Side-chain changes in a minibinder against a DUF1934 protein

The binder covered a surface made mostly of beta strands on its target, a DUF1934 domain-containing protein from Clostridia. Aromatic rings and leucines shared that surface with several charged side chains, and two helices of the 77-residue minibinder lay across it.

Target sequence: MKKDVLIEVENTQTLGGRDEKYTVSVNGTLEYDDGRYKLTYTEYDGELKGCKTFVTVEGDSVSVAREGGYSTELKLKNGERRTSVYSTPYGEFSLGLFTNRIFSDMSENGGTLETEYTIEFAPDSKALNSMKITVSEGKVEDV

Starting binder: SRELLETREGRFLVRYAEALAEALERQAEKIREQGERVRESGSEEDRRLLEKMLREYREAQDLYETVVSIVEKMAAQ

Computed backbone of the complex, before any changes:
């Protein structure tokens, strides 16, 4: 099953005592197969323009992958620490992540995905990341 | 270029580098303090902790240098 959807993404990162919030609304696709949901969209602004982002939800696991000049794959599983590589055209480095919470009420008709995870850069240096994705059927054709 | 550093990814990397620099300063102070404890106590436990702190510091330094290198390359575009 594959549907056109409106994908609304809200990211908040707290790092060094400062918050940054990023929001975007984009047309993309929702695929469903045997309990696995996959969102696909193409970035349309900034340094990520033209990169494809894939978000996969299965059980208590979430994968966020990006292909293009900036590539990464974040693998999030509630309560687990995992390593991801953050790659740019100018170099790459590894990030350790701990997943604090995952919530999903995703269905074949859309829904909401929320994740909260901590990036641990150094023994006393951490970033708290929150991502909320809202998926609704249809697309914004008239814009 | 400055435009690349003002993108979401550029701002993240600059903030990350700044946070790492601050953490390295704090780690360096704690390492100095632990070095004094090792000199005063001579205990194996204090020495083991110092060695761990030094390894973590070196890893953080390597990461910081990598992130700064990326930021510098973005700025030079």
């Amino acid at each position: 099953m594959k549907k056109d959807v409106l994908i609304e993404v809200e990211n908040t990162q707290t790092l060094g005592g400062r918050d940054e919030k990023y929001t975007v609304s984009v047309n993309g696709t929702l695929e469903y197969d045997d309990g696995r949901y996959k969102l696909t969209y193409t970035e349309y602004d900034g340094e990520l323009k033209g990169c494809k982002t894939f978000v996969t939800v299965e059980g208590d696991s979430v994968s966020v992958a990006r292909e293009g000049g900036y590539s990464t794959e974040l693998k999030l599983k509630n309560g687990e620490r995992r390593t991801s590589v953050y790659s740019t055209p100018y170099g790459e480095f590894s990030l350790g992540l701990f997943t604090n919470r995952i919530f999903s009420d995703m269905s074949e008709n859309g829904g909401t995905l929320e994740t909260e995870y901590t990036i641990e850069f150094a023994p006393d240096s951490k970033a708290l990341n929150s991502m909320k994705i809202t998926v609704s059927e249809g697309k914004v054709e008239d814009v | 270029s400055r435009e690349l550093l003002e993108t979401r990814e550029g701002r993240f990397l600059v903030r990350y580098a700044e946070a790492l620099a601050e953490a390295l300063e704090r780690q360096a102070e704690k390492i100095r303090e632990q070095g004094e404890r090792v000199r005063e106590s001579g205990s194996e436990e204090d020495r083991r902790l110092l060695e761990k702190m030094l390894r973590e510091y070196r890893e953080a330094q390597d990461l910081y240098e990598t992130v700064v290198s990326i930021v510098e390359k973005m700025a030079a575009q």

All structures and outcomes here were computed, not measured. Each mutant was compared with the working design, the best so far, and its substitutions were kept only if it did better. Residues belong to the binder unless marked as the target's.

With R15F and Q77F, predicted affinity fell sharply. R15, in helix 2, had formed a salt bridge with target E20 and hydrogen bonds to the backbone of target L15 and R18, none of which phenylalanine can supply. The terminal Q77 had rested on target Y90. The mutant could not be placed reliably, so blaming the lost arginine is only an inference.

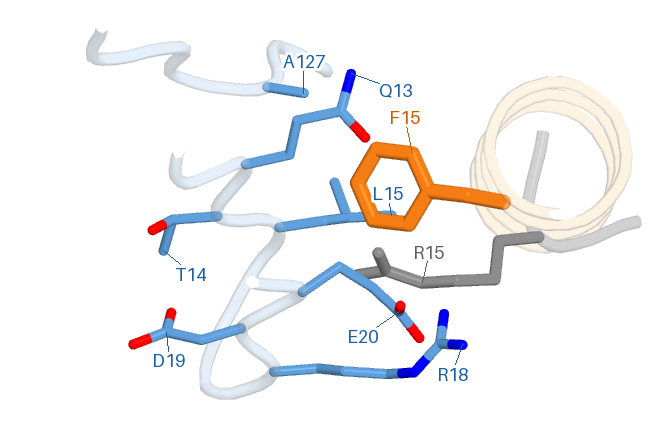
R15F near target L15, R18 and E20, with the old side chain gray, the new one orange and target residues blue. These views use one predicted model apiece and draw its polar contacts as dashes; the text follows the consensus of the predictions, so the two can differ.

For R8Q with A60I, the computed verdict was little change. Glutamine lay against target Y22 as arginine had, and isoleucine in helix 3 reached target A122. Contacts lost from A19 to target L15 and from R26 to the backbone of target D124 may have offset that gain.

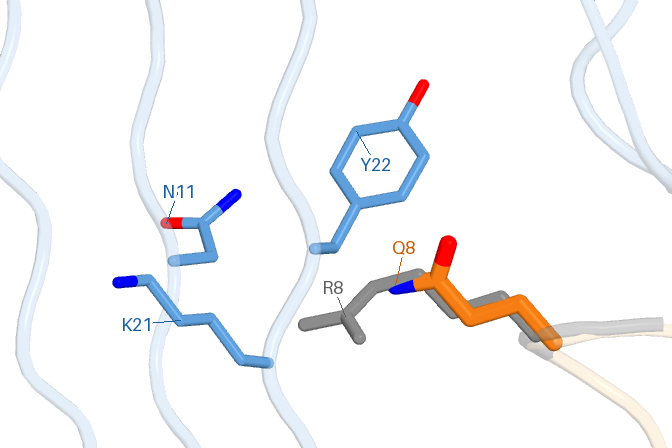
R8Q beside target N11, K21 and Y22.

L20D with E56A made a worse predicted binder. L20 in helix 2 had packed against target F121, and E56 in helix 3 against target P123, but their replacements only grazed those partners. A charged aspartate is a poor match for a phenyl ring, though either loss could have mattered.

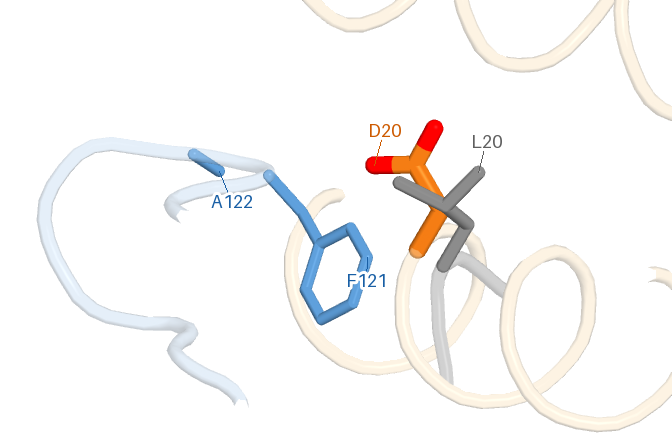
L20D beside target F121 and A122.

E9H and R11H, both in helix 2, had a roughly neutral influence on modelled binding. H9 stayed against target L48 and Y70 and added a hydrogen bond to target Y86. H11 replaced the salt bridge to target E20 with a hydrogen bond and packing, apparently a fair exchange overall.

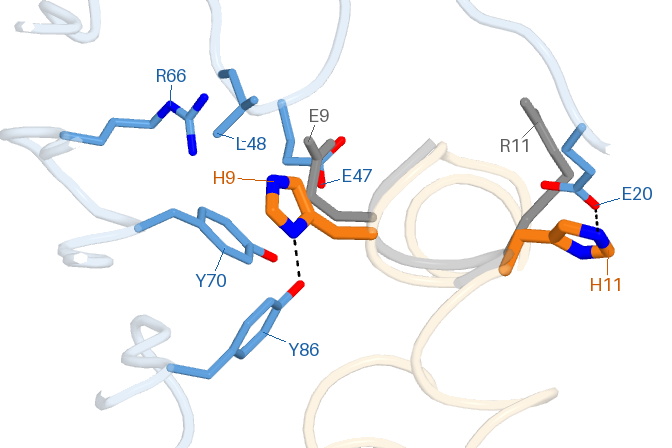
E9H and R11H among target E20, L48, Y70 and Y86.

When R11Y and L20I were made, predicted binding improved, and this became the working design. Tyrosine gave up the salt bridge to target E20 but leaned on it and hydrogen bonded to it. Isoleucine kept the contact with target F121, perhaps with a better-fitting shape. Nearby, Y16 shifted from target F93 and L95 toward target Q13 and L15. Neither substitution can take sole credit.

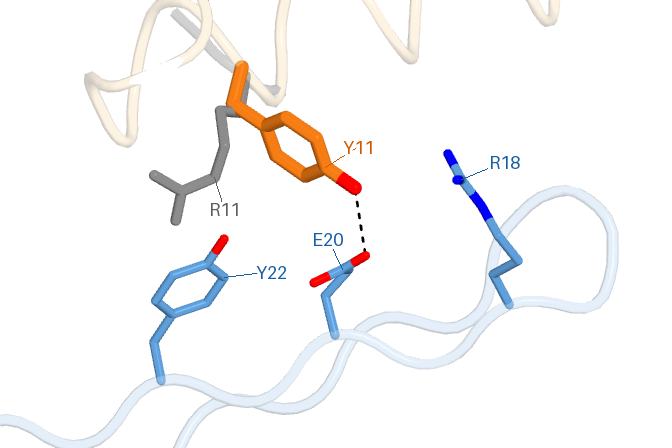
R11Y beside target R18, E20 and Y22.

Once the binder carried I20V and K30R, its expected affinity dropped. Valine still met target F121, and arginine, farther along helix 2, preserved the salt bridge to target D124. The contacts do not explain the drop, although valine has one carbon fewer to fill the space.

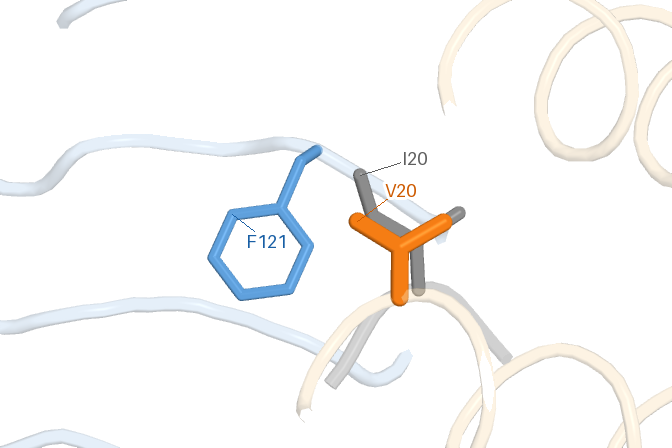
I20V beside target F121.

The computed verdict on Y11D with I20V was unfavorable. Aspartate replaced a hydrogen bond to target E20 with a negative charge close to that glutamate, a likely source of repulsion. Valine again stayed on target F121, while Y16 lost its hydrogen bond to target Q13.

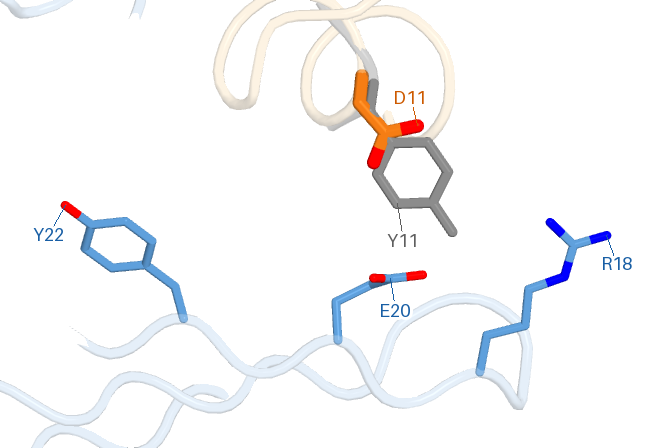
Y11D beside target R18, E20 and Y22.

Y16L with Q77A was predicted to be about neutral. In helix 2, leucine lost the tyrosine's hydrogen bond to target Q13 and its contact with target L15, but nestled against target F93 and F121. Alanine still touched target Y90. Neither the tyrosine hydroxyl nor the terminal amide seemed essential.

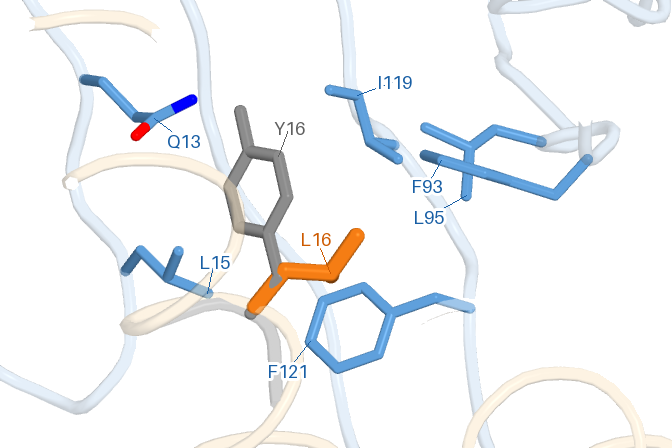
Y16L among target Q13, L15, F93 and F121.

Y16S and E56W together disfavored binding in the model. The small serine retained target F121 but no longer reached target Q13 or L15. Tryptophan, despite its bulk, found no lasting partner where glutamate had met target P123. Thinner packing at either position could account for the result.

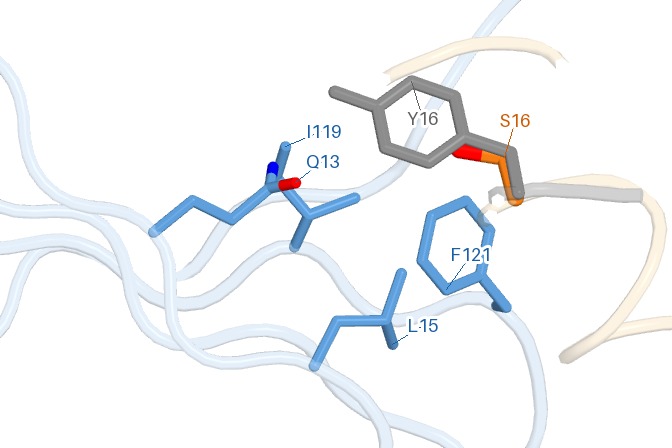
Y16S among target Q13, L15, I119 and F121.

Making F12T and Y16F left predicted binding much as it was. F12 in helix 2 had lain against target Q13, E20 and Y22, whereas threonine only brushed the first of them. F16 kept its ring on target L15 and F121 without the hydrogen bond, again suggesting that packing mattered more than the hydroxyl.

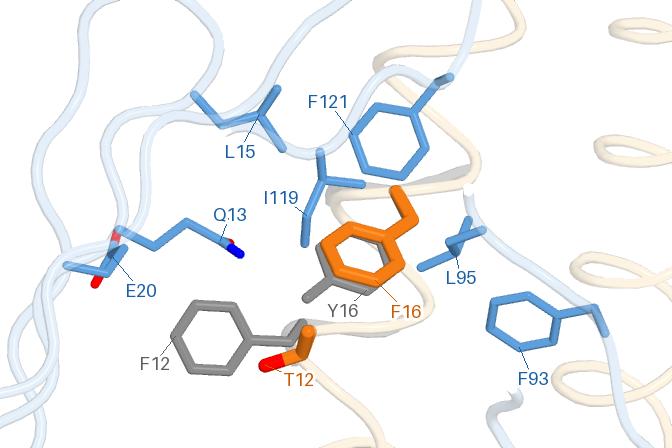
Y16F and F12T among target Q13, L15, E20 and F121.

With E9D and A23F in helix 2, computed affinity declined. The shorter aspartate kept a hydrogen bond to target Y86 but stopped packing against target E47 and L48, leaving its charge near that glutamate. Phenylalanine covered target A122, P123 and D124, a stretch alanine had hardly reached, yet R26 lost a hydrogen bond and K30 a salt bridge to target D124. The added bulk may have displaced useful polar contacts.

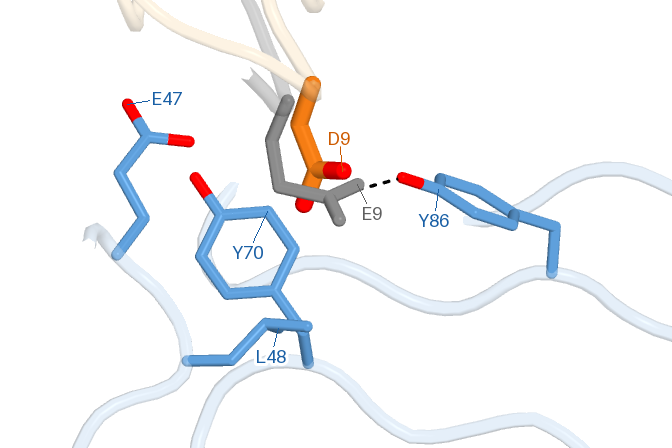
E9D among target E47, L48, Y70 and Y86.

For I20V with I70S, the prediction was strongly detrimental, and no dependable arrangement of the complex emerged. I20 had met target F121, while I70 in helix 3 had sat on target Y90, G91 and F93. A small polar serine probably suits that aromatic patch poorly. The milder declines of the other I20V mutants hint that I70S added to the damage.

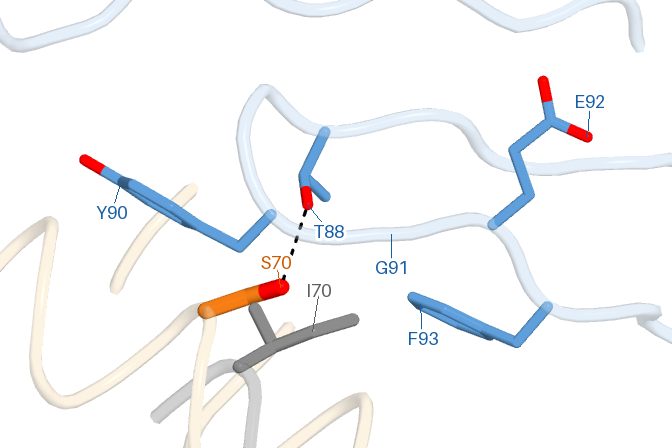
I70S beside target Y90, G91 and F93.

Y11R with A60V gave a better predicted binder and became the working design. The restored arginine traded the tyrosine's hydrogen bond for a salt bridge to target E20, and valine settled on target A122, which alanine had only skimmed. R8 also gained a salt bridge to target E43. Valine may have filled a small gap, but it was never tried alone, and isoleucine had reached the same partner in a neutral mutant.

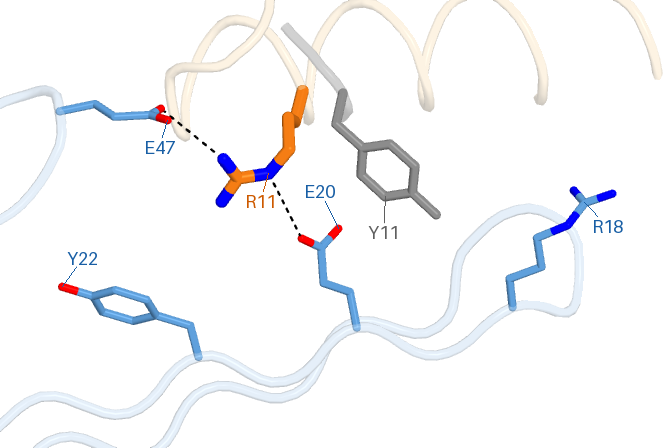
Y11R beside target R18, E20 and Y22.

Y16I and K30G worked against modelled binding. In the working design, Y16 now spanned target L15, F93, L95, I119 and F121, of which isoleucine kept only the two phenylalanines. Glycine removed the lysine's salt bridge to target D124, although R26 formed one instead. Glycine also tends to destabilize helices, which may have contributed.

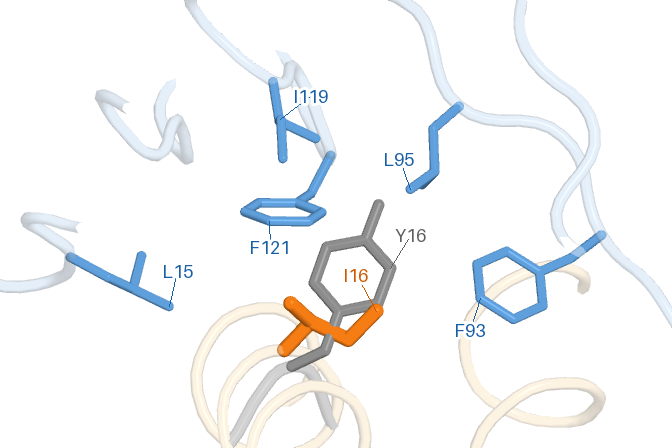
Y16I among target L15, F93, L95, I119 and F121.

When K73L and M74K were made in helix 3, predicted binding was badly compromised. Both positions stayed against target Y90. K74 exchanged methionine's packing on target Y70 for a hydrogen bond and added a salt bridge to target E47, while R8 lost its bridge to target E43. Holding a charge between aromatic rings may have cost more than the new bonds repaid.

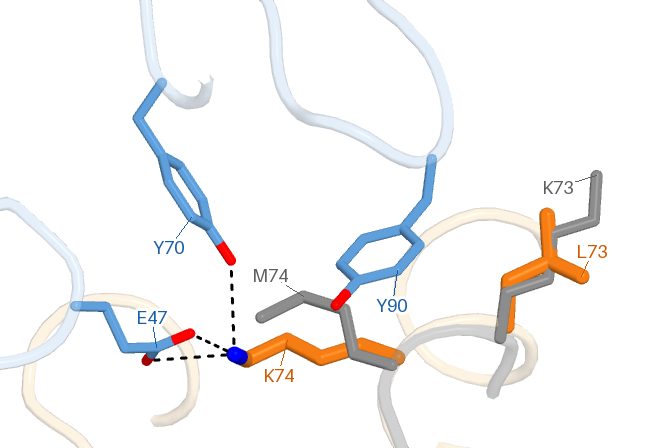
M74K and K73L beside target E47, Y70 and Y90.

With F12G and L13F in helix 2, expected affinity fell steeply. Glycine gave up the ring's contacts with target Q13 and Y86. The larger F13 kept target F93 but touched target T88 in place of target Y86, and the salt bridges from R8 and R11 to target E43 and E20 disappeared. Since threonine had been tolerated at position 12, a loosened helix or crowding at 13 seems likelier than the missing ring alone.

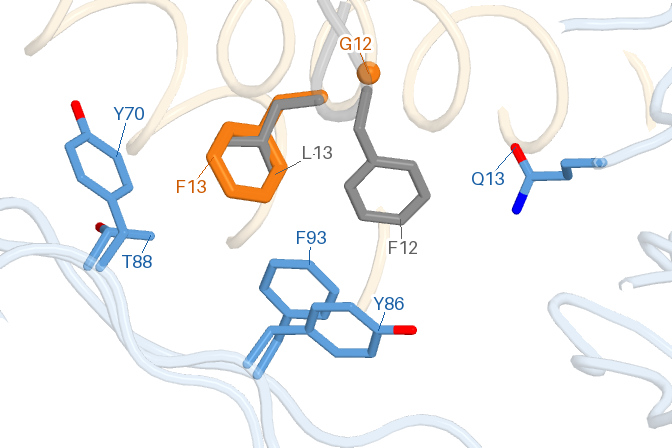
L13F and F12G among target Q13, Y86, T88 and F93.

The best design overall was the one produced by Y11R and A60V. With position 11 back to arginine, it differed from the start only by L20I and A60V, yet it was predicted to be a far better binder, with a confidently modelled interface.

Final binder: SRELLETREGRFLVRYAEAIAEALERQAEKIREQGERVRESGSEEDRRLLEKMLREYREVQDLYETVVSIVEKMAAQ

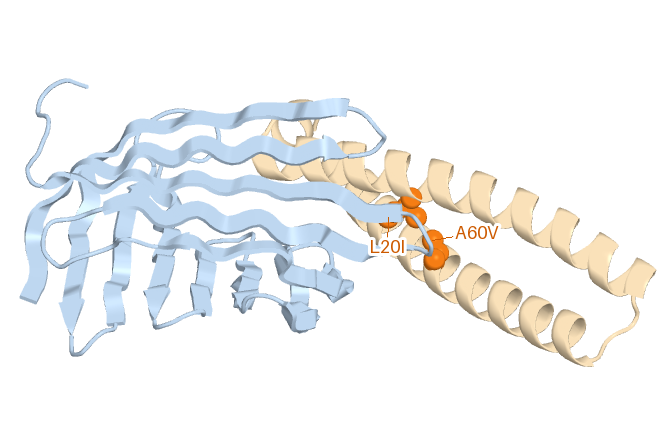
The final complex, with the target pale blue, the binder pale orange and the side chains changed by L20I and A60V as orange spheres.

The predictions favored a hydrophobic center to the interface: isoleucine at 20 against target F121, valine at 60 against target A122, and tyrosine, phenylalanine or leucine at 16. The best design also kept L13, L63, V67 and I70 on target F93, and M74 on target Y70 and Y90. Around that center it paired opposite charges, with R11 and R15 facing target E20, R8 facing target E43 and K30 facing target D124.

Because substitutions came in pairs, the warnings are tentative. The predictions went against mutants with aspartate at 9, 11 or 20, valine at 20, serine or isoleucine at 16, serine at 70, lysine at 74, or glycine in helix 2. New aromatic bulk at 13, 15, 23 or 56 also appeared only in mutants that fared worse. Overall, they favored modest adjustments of nonpolar shape, with the surrounding salt bridges in place.